The target was the osmotically inducible protein OsmC from Candidatus Omnitrophota.

Target sequence: MNNLTVAYQGGIKFEAMAGKHNLTIDLPPEKGGTDAGMAPPDLFVASLGSCIGVYVVRYCQNAKIDAEGCVISLDWRLSDDKKSIAAVEVKVRLPKADPGPRARAILEAARSCLIHNTLHGGLNVDITLESAR

Starting minibinder sequence: GEKLPRDPWTLFDALLAFSNYLVEQGVEFDEDLYKEYMREVKRWLRENRDPTVDEYMRALGRISRRVVARYRRRNQ

Here is the predicted structure of the unmutated complex.
Amino acid sequence: MNNLTVAYQGGIKFEAMAGKHNLTIDLPPEKGGTDAGMAPPDLFVASLGSCIGVYVVRYCQNAKIDAEGCVISLDWRLSDDKKSIAAVEVKVRLPKADPGPRARAILEAARSCLIHNTLHGGLNVDITLESAR
Amino acid sequence: GEKLPRDPWTLFDALLAFSNYLVEQGVEFDEDLYKEYMREVKRWLRENRDPTVDEYMRALGRISRRVVARYRRRNQ
Repeated sequence: MNNLTVAYQGGIKFEAMAGKHNLTIDLPPEKGGTDAGMAPPDLFVASLGSCIGVYVVRYCQNAKIDAEGCVISLDWRLSDDKKSIAAVEVKVRLPKADPGPRARAILEAARSCLIHNTLHGGLNVDITLESAR
Repeated sequence: GEKLPRDPWTLFDALLAFSNYLVEQGVEFDEDLYKEYMREVKRWLRENRDPTVDEYMRALGRISRRVVARYRRRNQ
């Protein structure tokens, strides 16, 4: 079991802590925040993008493909009812290399990442309330 | 030898091994071919409860050769 906390910091800001690492989560002013950090949907999409990037870069390192300047670009949109993320489009850019015969394998590496697999499997989310009393 | 961990990197190593083998053999990476390979890798992992890393890597080699040989026979 891995542990991560997200602690309220006033306003609508939160601090996420995993071990010694942290980041600030906030909302833009039009949604009641102060724009002090990434909003939750951007963080969700960033976790997918960085996970893809890890797998792509590891493939490239093994295959001796220059991954310098690699960019994972993600475009996402809400569902029509605005209650969920309906789609994420991902582009992998390798500006310093032509993958040649390995192009399709790189895409399979991207699809092998943990977050991608989580989105395609069943994820159980269990929420409970623990009060002072 | 070292016991094979059962984590996402285990299946990723299979992808690396297969794609390297395909380049060596001059065979284009094909998604259906890869699915065939991965089905056999996953079957081997179910049938071999506690393998070493070396046993796994040797199995990947055998499976790669078998899958590519079948592919070549289909596409003659």

All structures and changes in binding described here were predicted by computation rather than measured.

## Variant 1: P5K/L16Y/A17S

The starting design served as the first reference for P5K/L16Y/A17S. L16, in the binder's first helix, lay against target Y59 and N62, whereas P5 and A17 made no lasting contact. The variant was flagged as probably tighter than the reference and took its place.

Y16 kept the leucine's contacts, reached target A63 and hydrogen-bonded to the backbone of N62. Elsewhere, binder V23 gained target P101, while binder F12 and N20 lost target A109 and N62, respectively. The tyrosine was the likeliest contributor, since K5 and S17 stayed out of contact, although the replacements were not separated.

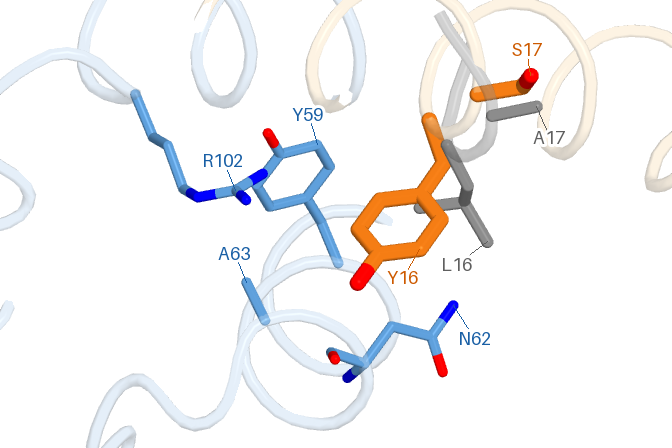
L16Y and A17S near target Y59, N62, A63 and R102, with old side chains in gray, new ones in orange and target residues in blue. These views use one predicted model apiece and draw its polar contacts as dashes; the text goes by what most predictions agree on, which may be fewer bonds.

## Variant 2: Y16H

Y16H placed a smaller ring where tyrosine had spanned target Y59, N62 and A63. Predicted binding with this replacement worsened. Histidine still met Y59 and N62 and hydrogen-bonded to the latter, but it lost A63 and the backbone bond. Renewed contact between binder F12 and target A109 did not compensate, suggesting that the reach of the tyrosine mattered.

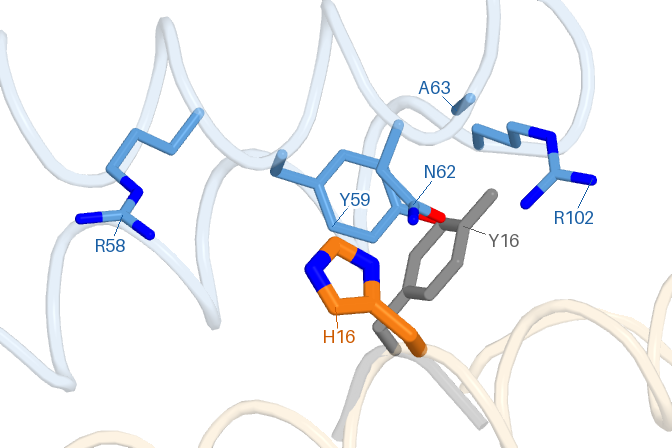
Y16H beside target Y59, N62 and A63.

## Variant 3: V23T/F29Y/Y34L

V23T/F29Y/Y34L altered the first helix, the following loop and the second helix. V23 had touched target P101 and R102, and Y34 target E108. F29 had rested on target R104, A105 and E108, with a hydrogen bond from its backbone to R104.

Under these replacements, predicted affinity fell sharply. The binder could not be placed reliably, so no new contacts could be assigned. Added polarity at two hydrophobic positions, together with the loss of a ring, may have weakened the packing.

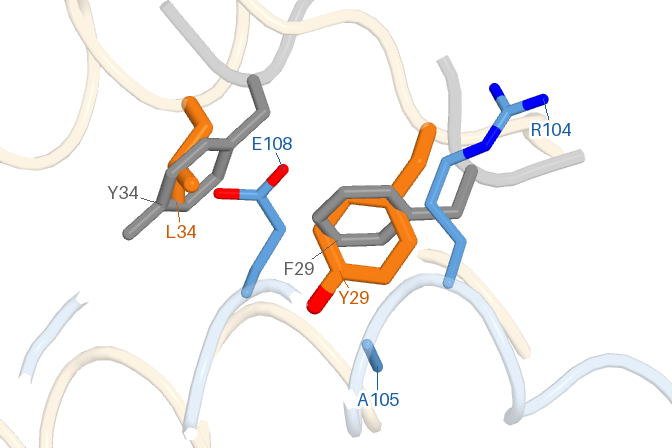
F29Y and Y34L with target R104, A105 and E108.

## Variant 4: P8E/Y16M/V23E

P8E/Y16M/V23E replaced a proline that grazed target Y55, the tyrosine bonded to target N62 and the valine against target P101 and R102. The mutant showed diminished binding in the prediction.

The E8 backbone hydrogen-bonded to Y55, and binder F12 and N20 recovered their original contacts. However, M16 lost target A63 and the backbone bond, and E23 lost P101. These losses plausibly outweighed the gains.

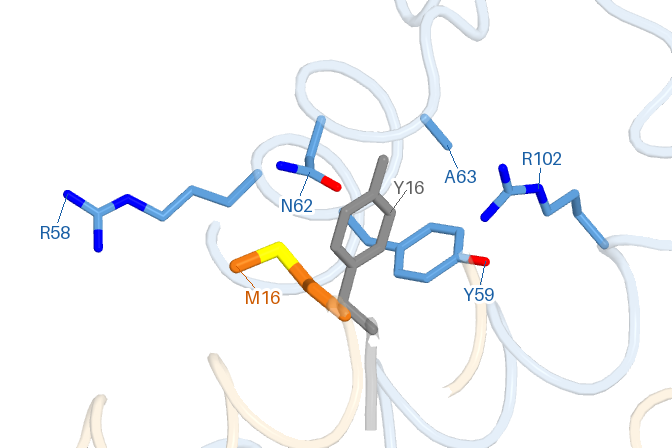
Y16M with target Y59, N62 and A63.

## Variant 5: F12G/E31Q/Y34K

F12G/E31Q/Y34K removed the ring lying against target Y55, R58 and Y59. It also changed two binder neighbours of target E108, the like-charged E31 and the contacting Y34. Set against the reference, its computed affinity came out far behind, and no dependable complex emerged. Glycine would leave a gap and could destabilize the helix, which may have overwhelmed any relief of charge repulsion.

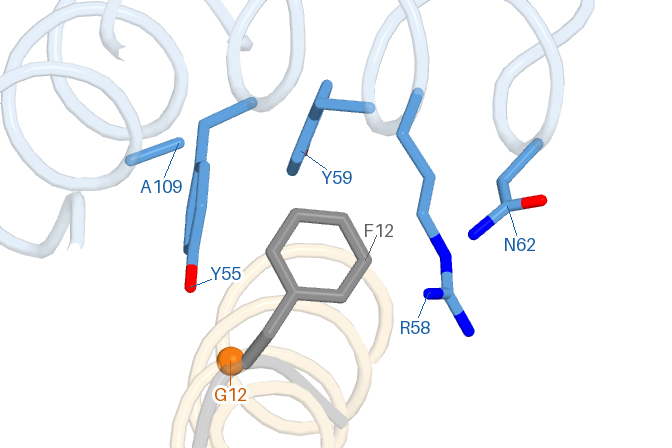
F12G laid onto the earlier design's pose, with target Y55, R58 and Y59.

## Variant 6: F12Y/D13K/F29D

In F12Y/D13K/F29D, both interface phenylalanines were replaced: F12 at target Y55, R58 and Y59, and F29 at target R104, A105 and E108. Binder D13 had only brushed R58. In this binder, the combination greatly reduced predicted binding and left the bound arrangement uncertain. Repulsion was one possible cause, since the reference geometry would put K13 near R58 and D29 near E108. Loss of the ring at position 29 was another.

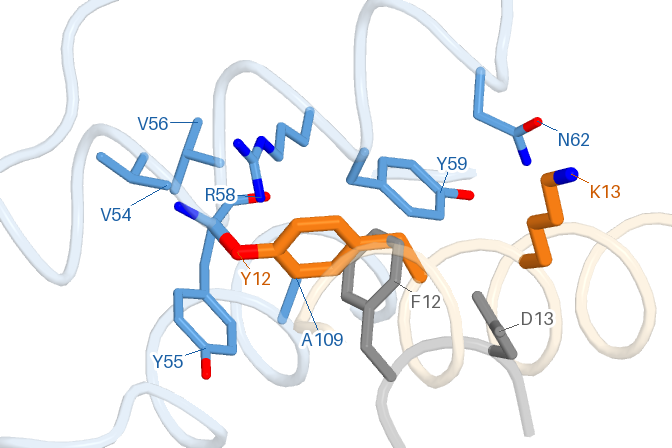
F12Y and D13K near target Y55, R58 and Y59.

## Variant 7: W9E/Y16W/V23E

W9E/Y16W/V23E ran along the first helix, where W9 had covered target V54, Y55 and R58, Y16 had bonded to target N62, and V23 had met target P101 and R102. The variant was flagged as probably looser than the reference.

E9 and E23 formed salt bridges with R58 and R102, respectively, but gave up the earlier packing. W16 preserved the tyrosine's packing partners without its hydrogen bond. The new charge pairs apparently did not repay these combined losses.

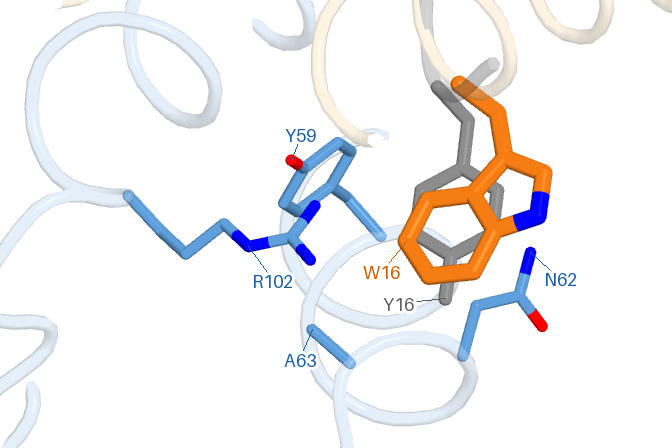
Y16W beside target Y59, N62, A63 and R102.

## Variant 8: G1N/Y16L/R49P

G1N/Y16L/R49P restored the original leucine in place of the tyrosine at target Y59, N62 and A63, and changed two loop residues outside the interface. Modelled binding with this set worsened markedly, and the binder had no well-defined placement. The reversion alone seemed an insufficient explanation, because the starting design had formed an interface with L16. P49 might have disturbed the binder's fold, but the contacts offered no evidence on this.

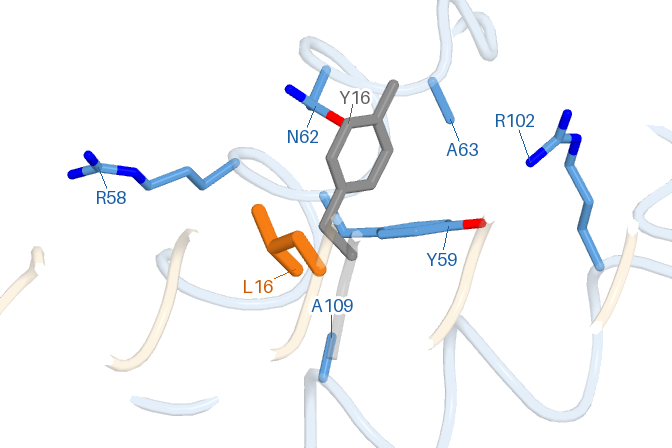
Y16L with target Y59, N62 and A63.

## Variant 9: W9Q/L15M/F29M

W9Q/L15M/F29M affected hydrophobic residues across the site. W9 had contacted target V54, Y55 and R58, L15 target E108 and A109, and F29 target R104, A105 and E108. Under these replacements, expected affinity dropped steeply, and the complex was too uncertain to interpret. Flexible side chains probably substituted poorly for broad, rigid rings, though no single replacement could be blamed.

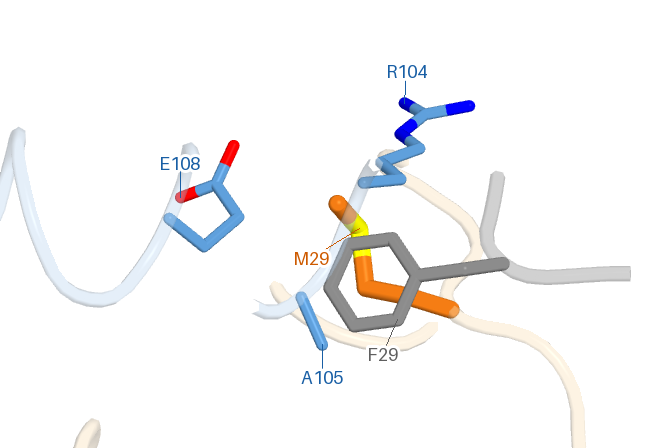
F29M near target R104, A105 and E108.

## Variant 10: Y16I/W44F/D54E

Y16I/W44F/D54E exchanged the tyrosine at target Y59, N62 and A63, along with two noncontacting residues in the binder's second and third helices. The mutant's predicted binding was diminished.

I16 touched only N62. Binder W9 and V23 also lost target V54 and P101, respectively, although binder F12 and N20 regained their starting contacts. A short, β-branched side chain appeared unable to cover the surface occupied by tyrosine.

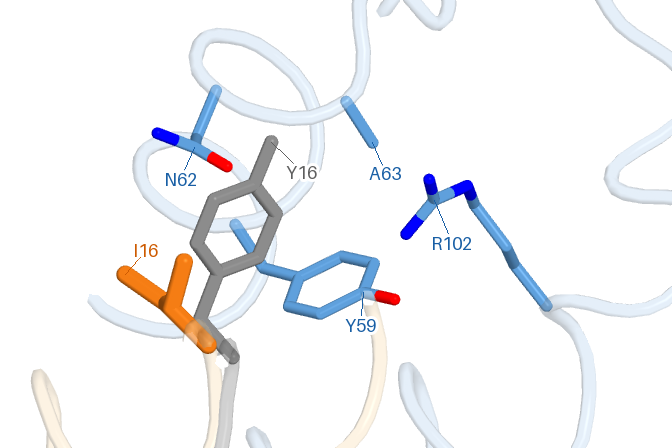
Y16I with target Y59, N62, A63 and R102.

## Variant 11: L15K/E28Q/E31V

L15K/E28Q/E31V made the binder more positive. L15 had lain against target E108 and A109, E28 had formed a salt bridge with target R104, and E31 had sat close to E108. The variant's predicted affinity came out well behind that of the reference, with no trustworthy binding geometry. Placing a charge at a packed position and removing the salt bridge could each have contributed.

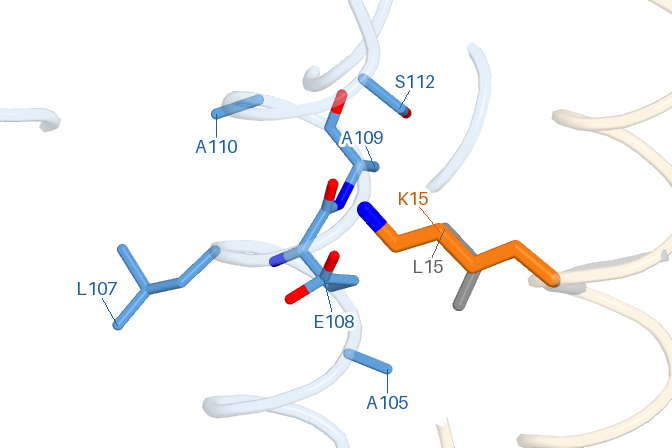
L15K superimposed on the earlier design's pose, with target A105, E108, A109 and S112.

## Variant 12: S19P/F29L/E31D

S19P/F29L/E31D replaced the serine that touched and hydrogen-bonded to target Y59, the ring on target R104, A105 and E108, and the acid near E108. Together they strongly reduced computed binding, and the binder's position was left unresolved. Proline lacks the serine hydroxyl and tends to distort helices, making it a plausible cause, although the smaller L29 may also have packed less well.

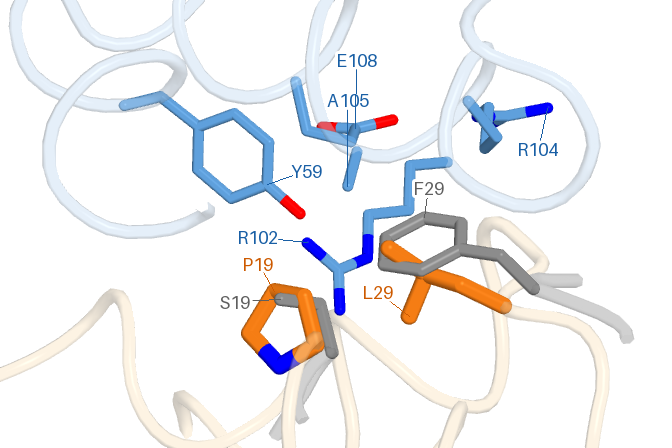
S19P and F29L with target Y59, R102, R104, A105 and E108.

## Variant 13: N20D

N20D changed only the first-helix asparagine that hydrogen-bonded to target R102. The prediction marked this variant as probably tighter, and it became the reference.

D20 formed a salt bridge with the same arginine. Because aspartate is nearly the same shape as asparagine, it likely added electrostatic attraction at little steric cost. Unlike the earlier glutamates at binder positions 9 and 23, this acid displaced no hydrophobic side chain.

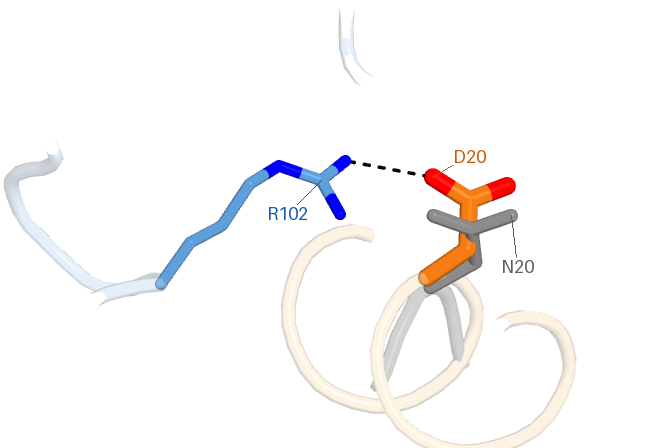
N20D beside target R102.

## Variant 14: Y16A

Y16A truncated the residue that covered target Y59, N62 and A63 and bonded to the N62 backbone. Predicted binding with alanine worsened greatly relative to the new reference. Only a marginal contact with Y59 remained at this position. As a single replacement, it gave direct support for the importance of the tyrosine, presumably through both its ring and its hydroxyl.

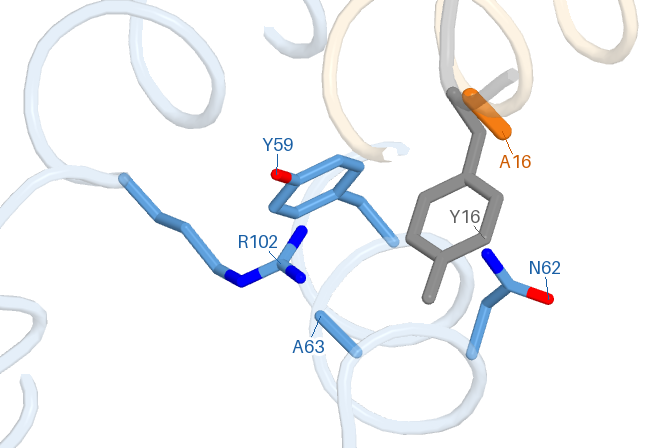
Y16A near target Y59, N62, A63 and R102.

## Variant 15: P8L/F12Q/Y16T

P8L/F12Q/Y16T replaced the proline skimming target Y55 and the two binder rings that together covered target Y55, R58, Y59, N62 and A63. Under this combination, modelled affinity went down substantially.

Q12 still touched R58 and Y59 and hydrogen-bonded to R58 and the Y55 backbone. T16 only grazed Y59 and N62, and L8 remained peripheral. The new bonds did not rescue the variant, but in view of Y16A, the small residue at position 16 might alone have explained much of the loss.

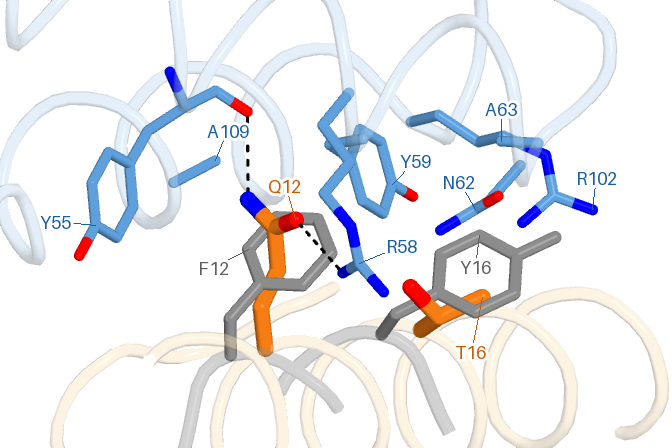
F12Q and Y16T with target Y55, R58, Y59, N62 and A63.

## Variant 16: G1N/V23L/Y34H

G1N/V23L/Y34H changed the binder's noncontacting first residue, the valine on target P101 and R102, and the tyrosine on target E108. The mutant's predicted binding was enhanced, and it was adopted as the reference.

L23 and H34 kept their predecessors' partners, and N1 stayed out of contact. Binder E31, however, exchanged its unfavorable proximity to E108 for a salt bridge with target R104. That rearrangement or a better fit of the larger leucine could have helped, but neither was isolated.

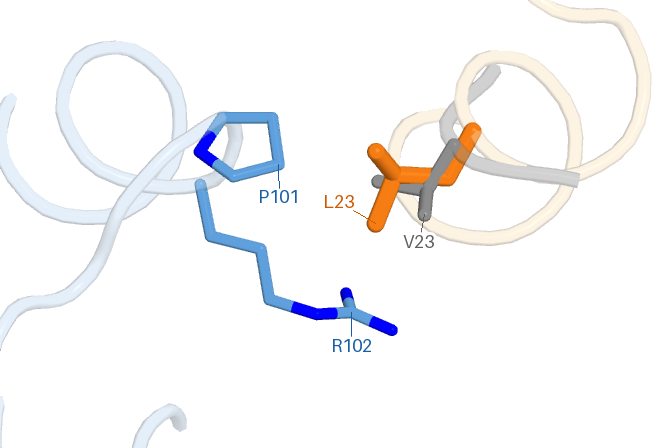
V23L beside target P101 and R102.

## Variant 17: F12L/E28G/F29W

F12L/E28G/F29W removed the ring at target Y55, R58 and Y59 and the acid paired with target R104, and enlarged the ring at target R104, A105 and E108. Compared with the reference, its expected affinity lagged far behind, and no reliable bound structure was obtained. Reduced packing at position 12, a lost salt bridge and crowding by tryptophan were all possible explanations.

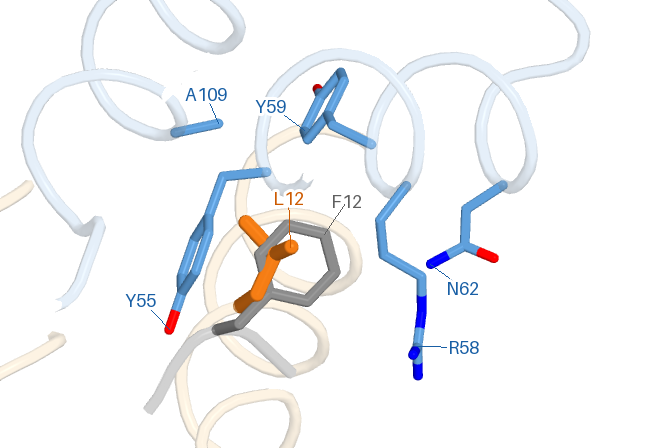
F12L with target Y55, R58 and Y59.

## Variant 18: F29Y

F29Y added a hydroxyl to the loop phenylalanine, which rested on target R104, A105 and E108 and bonded to R104 through its backbone. In this binder, the replacement reduced predicted binding.

Y29 kept the packing partners but lost the hydrogen bond. Binder E31 also lost its salt bridge with R104 and again lay near E108, while binder D13 gained a bridge with target R58. The hydroxyl may have shifted the loop enough to upset the polar contacts around R104.

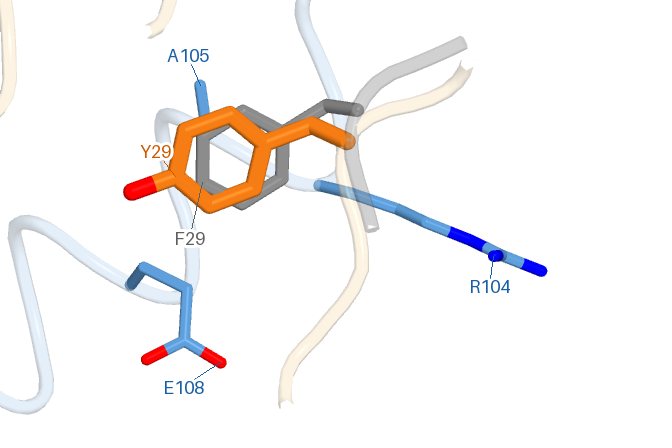
F29Y near target R104, A105 and E108.

## The resulting design and the target's preferences

Variant 16 was the best design overall and was predicted to bind far better than the starting sequence. It carried G1N/P5K/L16Y/A17S/N20D/V23L/Y34H.

Final sequence: NEKLKRDPWTLFDALYSFSDYLLEQGVEFDEDLHKEYMREVKRWLRENRDPTVDEYMRALGRISRRVVARYRRRNQ

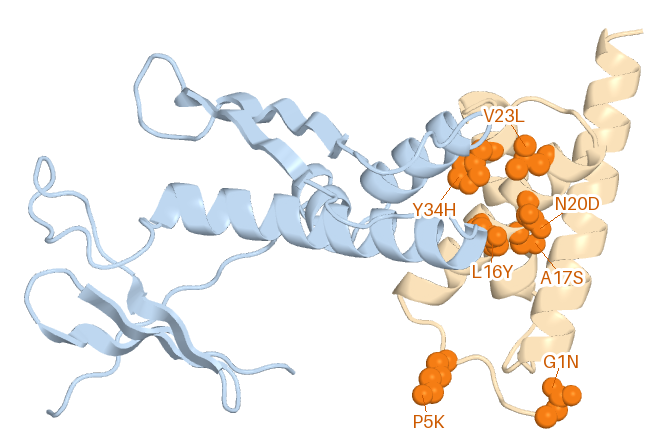
The whole final complex, with the target in pale blue, the binder in pale orange and side chains that differ from the start as orange spheres.

The predictions favored a row of aromatic binder residues, W9, F12 and Y16, along the target's helical surface from V54 to A63. Evidence was strongest for tyrosine at position 16, which combined broad packing with a bond to the target's N62 backbone. At binder position 29, phenylalanine was preferred to tyrosine. Binder L15, the S19 hydrogen bond to target Y59, an aliphatic residue at position 23 and a ring at position 34 completed this surface, although these, like W9 and F12, were changed only in combination.

The favored design also met the target's arginines with acids. Binder D20 paired with R102, E28 with R104, and E31 with R104 and R111, though only D20 was tested alone. The predictions disfavored shrinking position 16, as well as combinations that removed the other main aromatic rings, put charges at hydrophobic positions or introduced proline at position 19. Overall, they favored keeping the hydrophobic packing intact and adding negative charge where a polar side chain already faced a target arginine.